A leucine on one strand of the target, an ester cyclase from Roseobacteraceae, lies beneath several side chains of the starting minibinder. It belongs to a broad surface where nonpolar residues mingle with charged ones, and the binder lays two helices across it. All structures and binding outcomes here come from computation, and none has been measured.

Target sequence: MTGLKPTLAAATLAVAALTAPVLADGHGLAVVERFYTELLTDPAATTPDMVREVVAEDWVTTPTPLGGPGAEGFANTMAAFGQIIPDLEWEAVEILQSGERYIVRGRATGTPVAPFFGIDPPTGNSFDIMSIDIHRVEDGLIVESYHVEEWATAIQQLTAE

Starting binder: GFDDSDSDELRDRLEEIYDFLEETRKFQKNFIKFLEEIVKEKEKDGDGDDDSLRDLKYILSEAKASFKQIDRVLDIVKEALEERQ

Here is the predicted structure of the unmutated complex.
Amino acid sequence: MTGLKPTLAAATLAVAALTAPVLADGHGLAVVERFYTELLTDPAATTPDMVREVVAEDWVTTPTPLGGPGAEGFANTMAAFGQIIPDLEWEAVEILQSGERYIVRGRATGTPVAPFFGIDPPTGNSFDIMSIDIHRVEDGLIVESYHVEEWATAIQQLTAE
Amino acid sequence: GFDDSDSDELRDRLEEIYDFLEETRKFQKNFIKFLEEIVKEKEKDGDGDDDSLRDLKYILSEAKASFKQIDRVLDIVKEALEERQ
Repeated sequence: MTGLKPTLAAATLAVAALTAPVLADGHGLAVVERFYTELLTDPAATTPDMVREVVAEDWVTTPTPLGGPGAEGFANTMAAFGQIIPDLEWEAVEILQSGERYIVRGRATGTPVAPFFGIDPPTGNSFDIMSIDIHRVEDGLIVESYHVEEWATAIQQLTAE
Repeated sequence: GFDDSDSDELRDRLEEIYDFLEETRKFQKNFIKFLEEIVKEKEKDGDGDDDSLRDLKYILSEAKASFKQIDRVLDIVKEALEERQ
């Protein structure tokens, strides 16, 4: 059938959307920045509804966060971080765009006050580590994310004498 | 083409990120090796309580999952670098 072409108006709308990629590019950067400034600035305050304003309904993260998939799982992860590391700061240091993907070099710092990565009791030391996230944005929402963090380095920092 | 100075800067930043990811991969591999040794020693001794061993196995599983994803992230960064040739 003409499923790929059943809507010439739909194709026209898609062209109009492409004609506004400049706005979409700025829109994509803004939503990626919101991920850090709104969801990671105060992890204990992050709710699933807040996450849904930044990510798509079928958002996929790789690896899956500790608290599970999707907006609910991410918010659960943030809640755990907020309790274990109340002073956690996670900021985007630079964001590089490649097509619809945004490669984010991040920095995470914090001082655990509860057991973390098997370190029990907490040592009173802080970690200061790098992260790399790759977000793909479609229609102004993050639809897919990859993330890598220096947690092994954090453990070394937290246990240093 | 386009603005050569912006293209060179983007390439340089992507190369730095690639190098970071390669170093992270190396650290993660060594970390996994350390965790495997600790788990093996606790299982061999029969000394660890169930909770401690279970926590270590969980951390090991997470470390392995993260390690598998580094290669995917490296591929994406490499693809971005190739688009800048």

The first variant combines L14M, Y58E and R72Q. Binder L14, on the first helix, touches that leucine, the target's L96. On the second helix, Y58 meets target L66, while R72 lies against target Y146 and hydrogen-bonds to it. With these mutations, predicted affinity falls. No reliable pose emerges, so the loss cannot be traced to any one change, and the starting design stays.

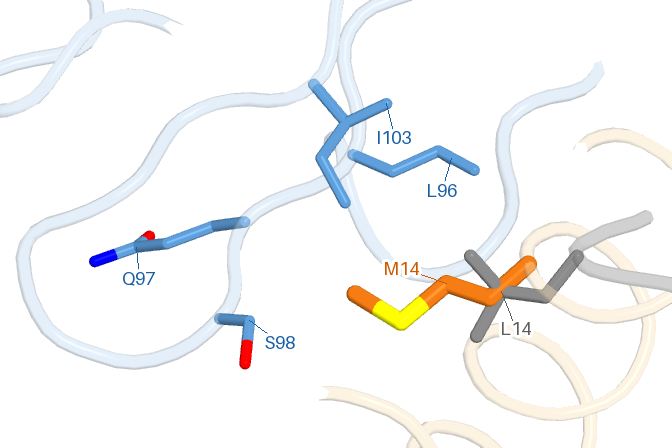
L14M near target L96 and I103, with the old side chain gray, the new one orange and target residues blue. These views use one predicted model apiece and draw its polar contacts as dashes; the discussion ignores those that don't recur across predictions.

Next come V77G and A80D. Binder V77 grazes target I103 and I134, and A80 grazes target S98 and I103. For this variant, predicted affinity stays about level. The pose shifts, and D80 gains a hydrogen bond to target S98 and a salt bridge with target R101, while G77 has no lasting contact. Glycine's cost to a helix may offset the polar gains. Neither mutation is kept.

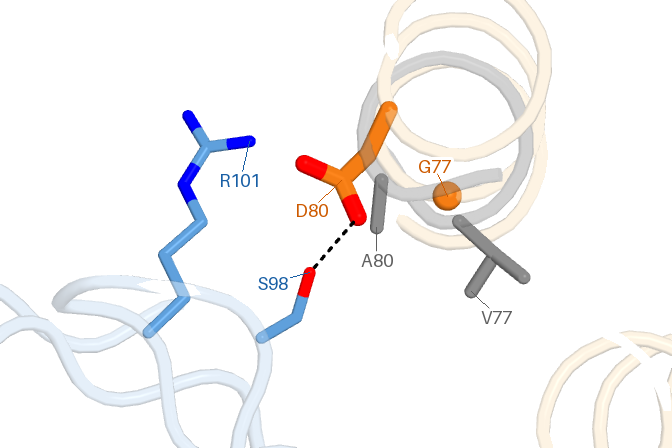
A80D and V77G with target S98 and R101, the old binder laid onto the new pose.

D55N removes a charge from a second-helix residue with no stable hold on the target. The binder is predicted to bind about as well as before. Asparagine makes no lasting contact either, which probably explains the indifference, and D55 remains.

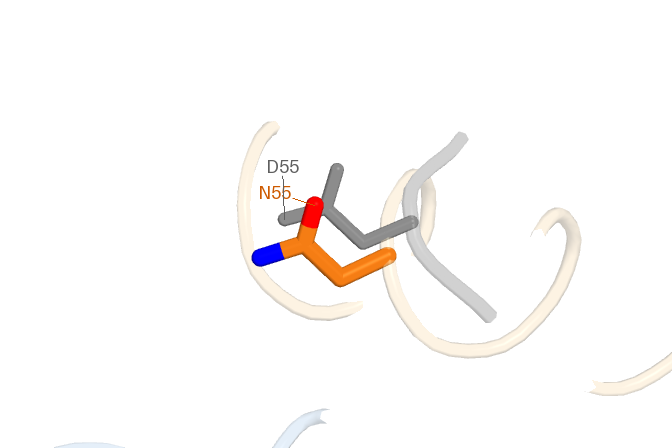
D55N, with no target residue close enough to draw.

F31L replaces a first-helix ring that rests on the target's helical residues A152 and I155. The sequence containing it is expected to bind more loosely, and its placement becomes uncertain. Short, branched leucine may fail to reach this patch, so F31 stays.

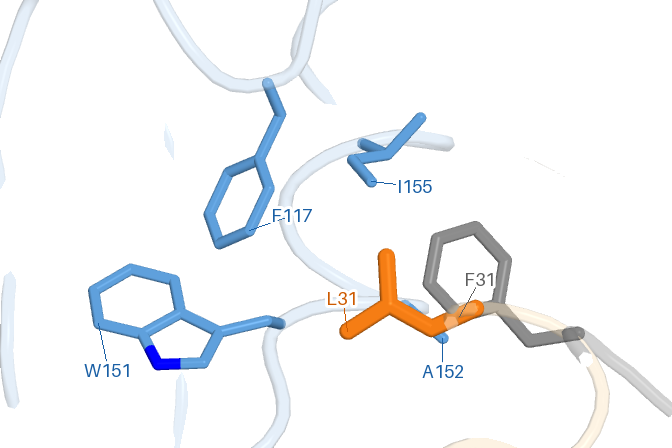
F31L near target F117, W151, A152 and I155.

Q69W and I76W put tryptophans on the second helix, where Q69 meets target T62 and P63, and I76 meets target R101, I134 and Y146. Predicted binding gets worse, again without a dependable pose. One or both bulky rings may crowd the interface, and the pair is discarded.

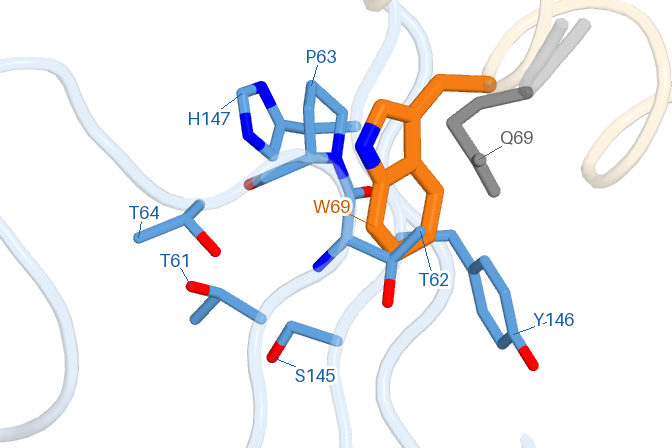
Q69W near target T62, P63 and Y146, the variant laid onto the earlier design's pose.

Binder I59 leans on F117 in a target loop. Should the binder carry I59L, its computed affinity holds roughly steady. Leucine touches the same ring, suggesting that either branching pattern serves. The starting sequence is still the best design so far.

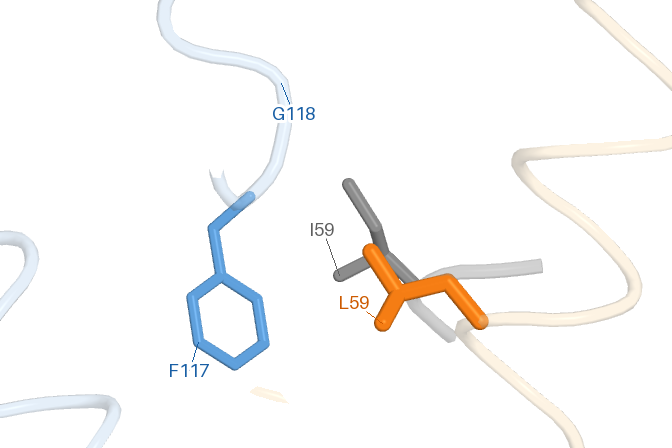
I59L beside target F117 and G118.

Another variant brings together F20Y, L56T and E62Q. Binder F20 sits against target M130, I132 and E150, whereas L56 and E62 have no consistent partners. Predicted affinity rises. Y20 retains only M130, and binder T56 and Q62 remain out of steady contact. The contacts do not explain the gain, and no single mutation can be credited. All three enter the best design so far.

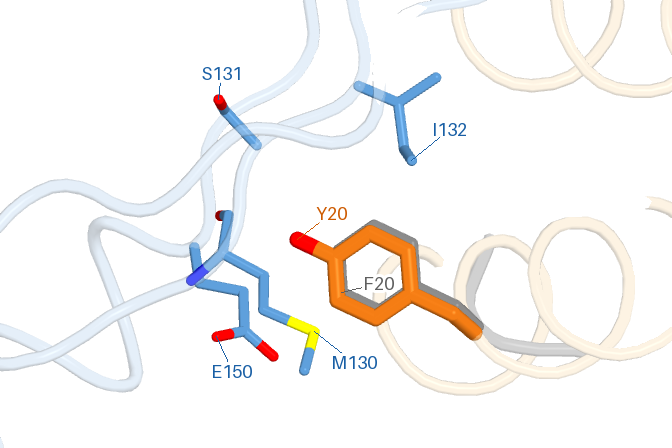
F20Y beside target M130, I132 and E150.

F27Y and F31M alter neighbouring turns of the first helix, where F27 brushes target A152 and T153 and F31 covers target A152 and I155. The binder ends up with much the same predicted affinity. Y27 skims T153, and M31 holds A152 but loses I155. Long, flexible methionine may reach where leucine could not. The pair is not retained.

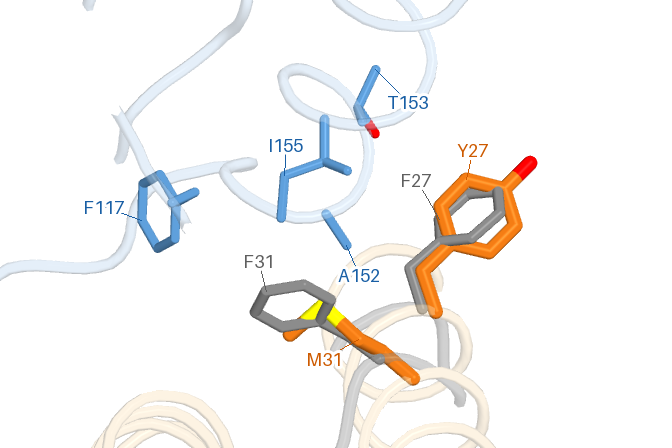
F31M and F27Y near target A152, T153 and I155.

F27T replaces the same lightly engaged ring with a small polar side chain. This sequence is predicted to bind more tightly. Threonine only brushes target A152, T153 and Q156, so added packing is an unlikely cause. Perhaps removing an underused ring lets the helix settle more comfortably. T27 is carried forward.

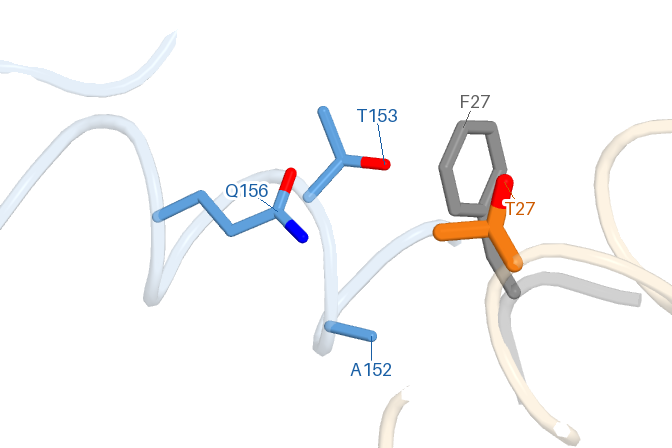
F27T near target A152, T153 and Q156.

When it comes to A80L, which enlarges the alanine grazing target S98 and I103, modelled binding gets better. L80 packs against both residues, and binder L14 now reaches I103 too. Leucine seems to fill space that alanine leaves empty, with a nonpolar surface better matched to isoleucine than the earlier aspartate offers. It joins the best design so far.

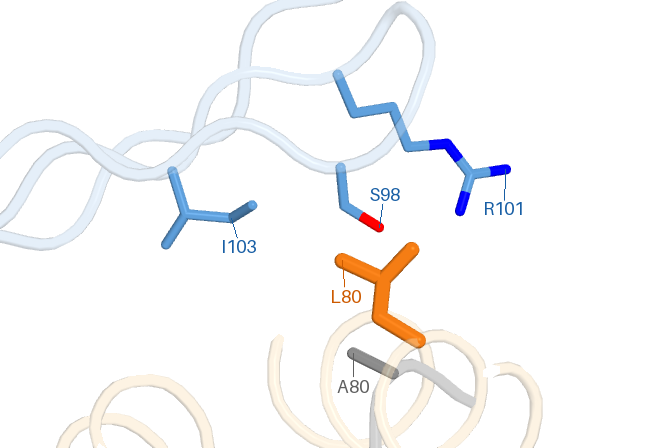
A80L beside target S98, R101 and I103.

L80F then places a ring where leucine meets target S98 and I103. With it, predicted affinity falls. F80 keeps those partners and adds target R101, but the pose moves. Although binder Q69 gains a hydrogen bond to the backbone of target T62, binder L14 loses target I103 and binder V73 loses target I134. The ring appears too large to fit without disturbing other packing, so L80 stays.

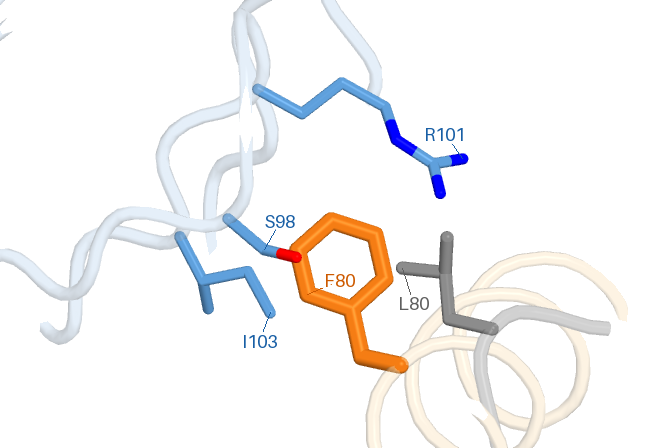
L80F beside target S98, R101 and I103.

T27F and R72I change a threonine that skims target T153 and Q156 and an arginine that lies on target Y146. For this variant, computed affinity drops. F27 only grazes T153, while I72 still meets Y146. Undoing the earlier gain at position 27 could account for the decline, leaving the effect of isoleucine unresolved. Both are set aside.

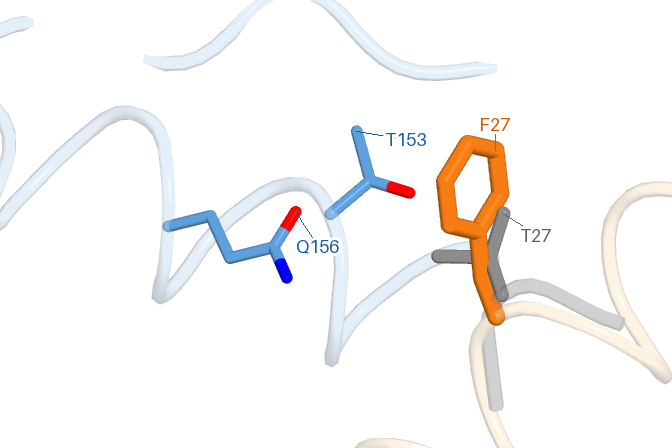
T27F near target T153 and Q156.

Y20F and F31Y take a hydroxyl from one ring and add one to another. In the best design so far, Y20 contacts target R105 and M130, and F31 contacts target A152 and I155. The binder is expected to bind about as well as before. F20 meets target M130, I132 and E150, and Y31 keeps both partners. Either ring seems acceptable at each position, unless opposing effects cancel. Neither change is adopted.

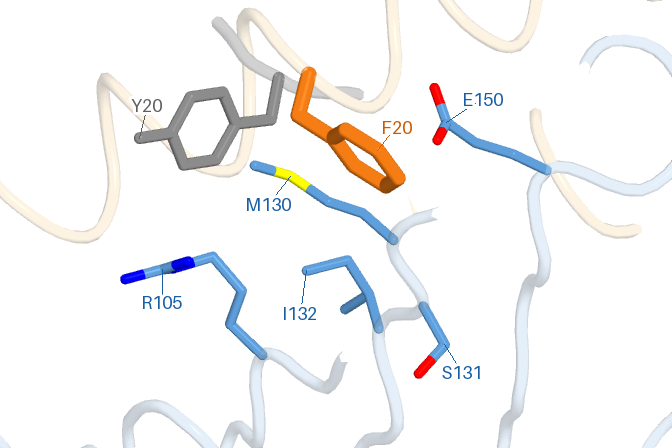
Y20F near target R105, M130, I132 and E150.

R13E reverses the charge of a first-helix residue that now forms a salt bridge with target E94 and rests on target L96. This sequence is predicted to bind far more loosely. E13 still touches L96, but its carboxylate lies close to that of E94. Exchanging attraction for repulsion is the likely cause, and R13 is retained.

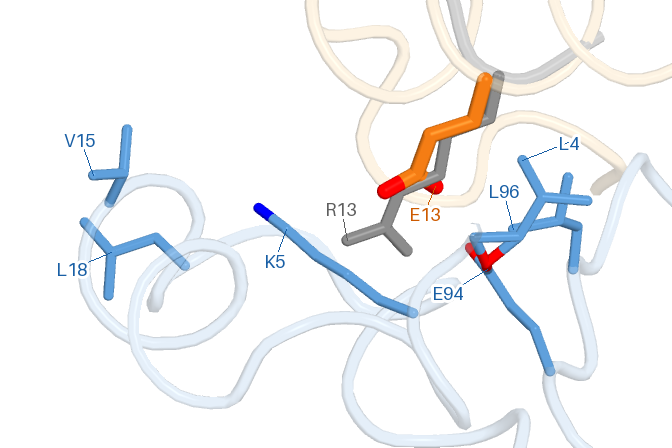
R13E with target E94 and L96 among the surrounding residues.

F67Y and Q69Y introduce tyrosines on the second helix, where F67 has no regular target contact and Q69 touches target P63. Predicted binding gets better. Y67 stays clear, while Y69 lies against both T62 and P63 of the target. Aromatic rings often pack well on proline, making Y69 a plausible contributor, though it is not tested alone. Both enter the best design so far.

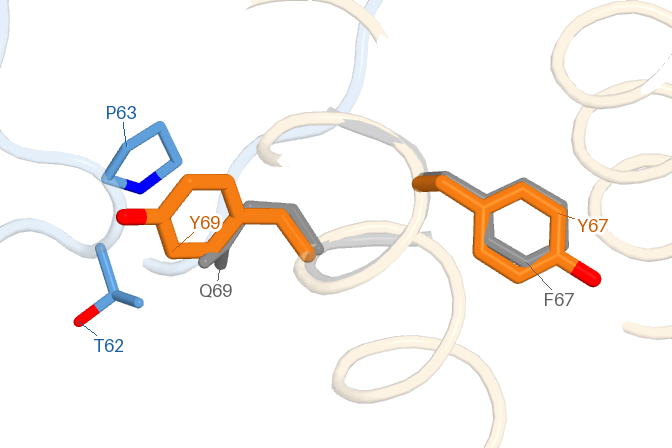
Q69Y and F67Y, with target T62 and P63.

Binder I70 sits on V148 in a target strand. Should the binder carry I70Y, its predicted affinity falls sharply. Tyrosine keeps V148 and hydrogen-bonds to the backbone of target E149, but binder L21 loses its own contact with V148. The ring probably disrupts close packing between the helices and the strand, at a cost the hydrogen bond cannot repay. I70 stays.

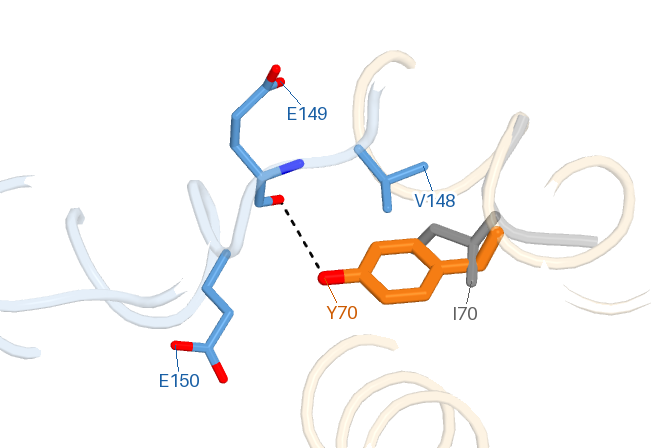
I70Y beside target V148, E149 and E150.

The best design overall carries F20Y, F27T, L56T, E62Q, F67Y, Q69Y and A80L. It is predicted to bind far better than the starting design, with a confidently modelled interface.

Final binder: GFDDSDSDELRDRLEEIYDYLEETRKTQKNFIKFLEEIVKEKEKDGDGDDDSLRDTKYILSQAKASYKYIDRVLDIVKELLEERQ

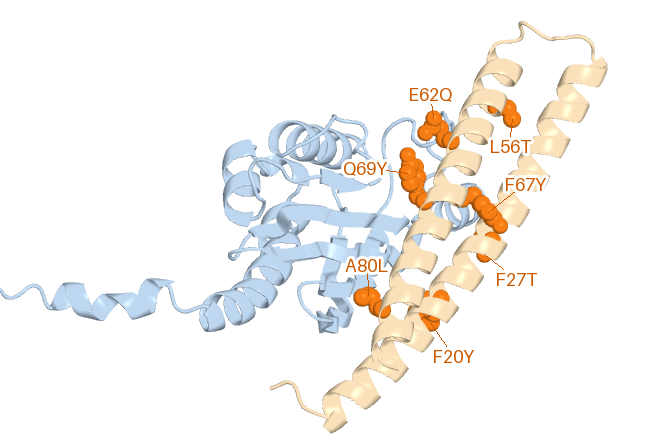
The final complex, with the target pale blue, the binder pale orange and side chains that differ from the start as orange spheres.

For this target, the predictions favor a closely fitted nonpolar core. Binder L10, L14, I17 and L21 cover target L96, I103, I132 and V148, while binder I70, V73 and I76 cover target V148, I134 and Y146, with binder R72 also lying on Y146. Several of these positions are never varied alone, so their support comes from the modelled contacts. Position 70 favors compact isoleucine, and position 80 favors leucine, between alanine and phenylalanine in size.

Around that core, the predictions favor a positive charge at binder position 13, facing target E94, and small threonine at position 27. Aromatic rings suit position 20 against target M130, position 31 against target A152 and I155, and probably position 69 against target T62 and P63. They argue against an acid at 13, leucine at 31, paired tryptophans at 69 and 76, and rings at 70 or 80, where new contacts come at the expense of existing packing.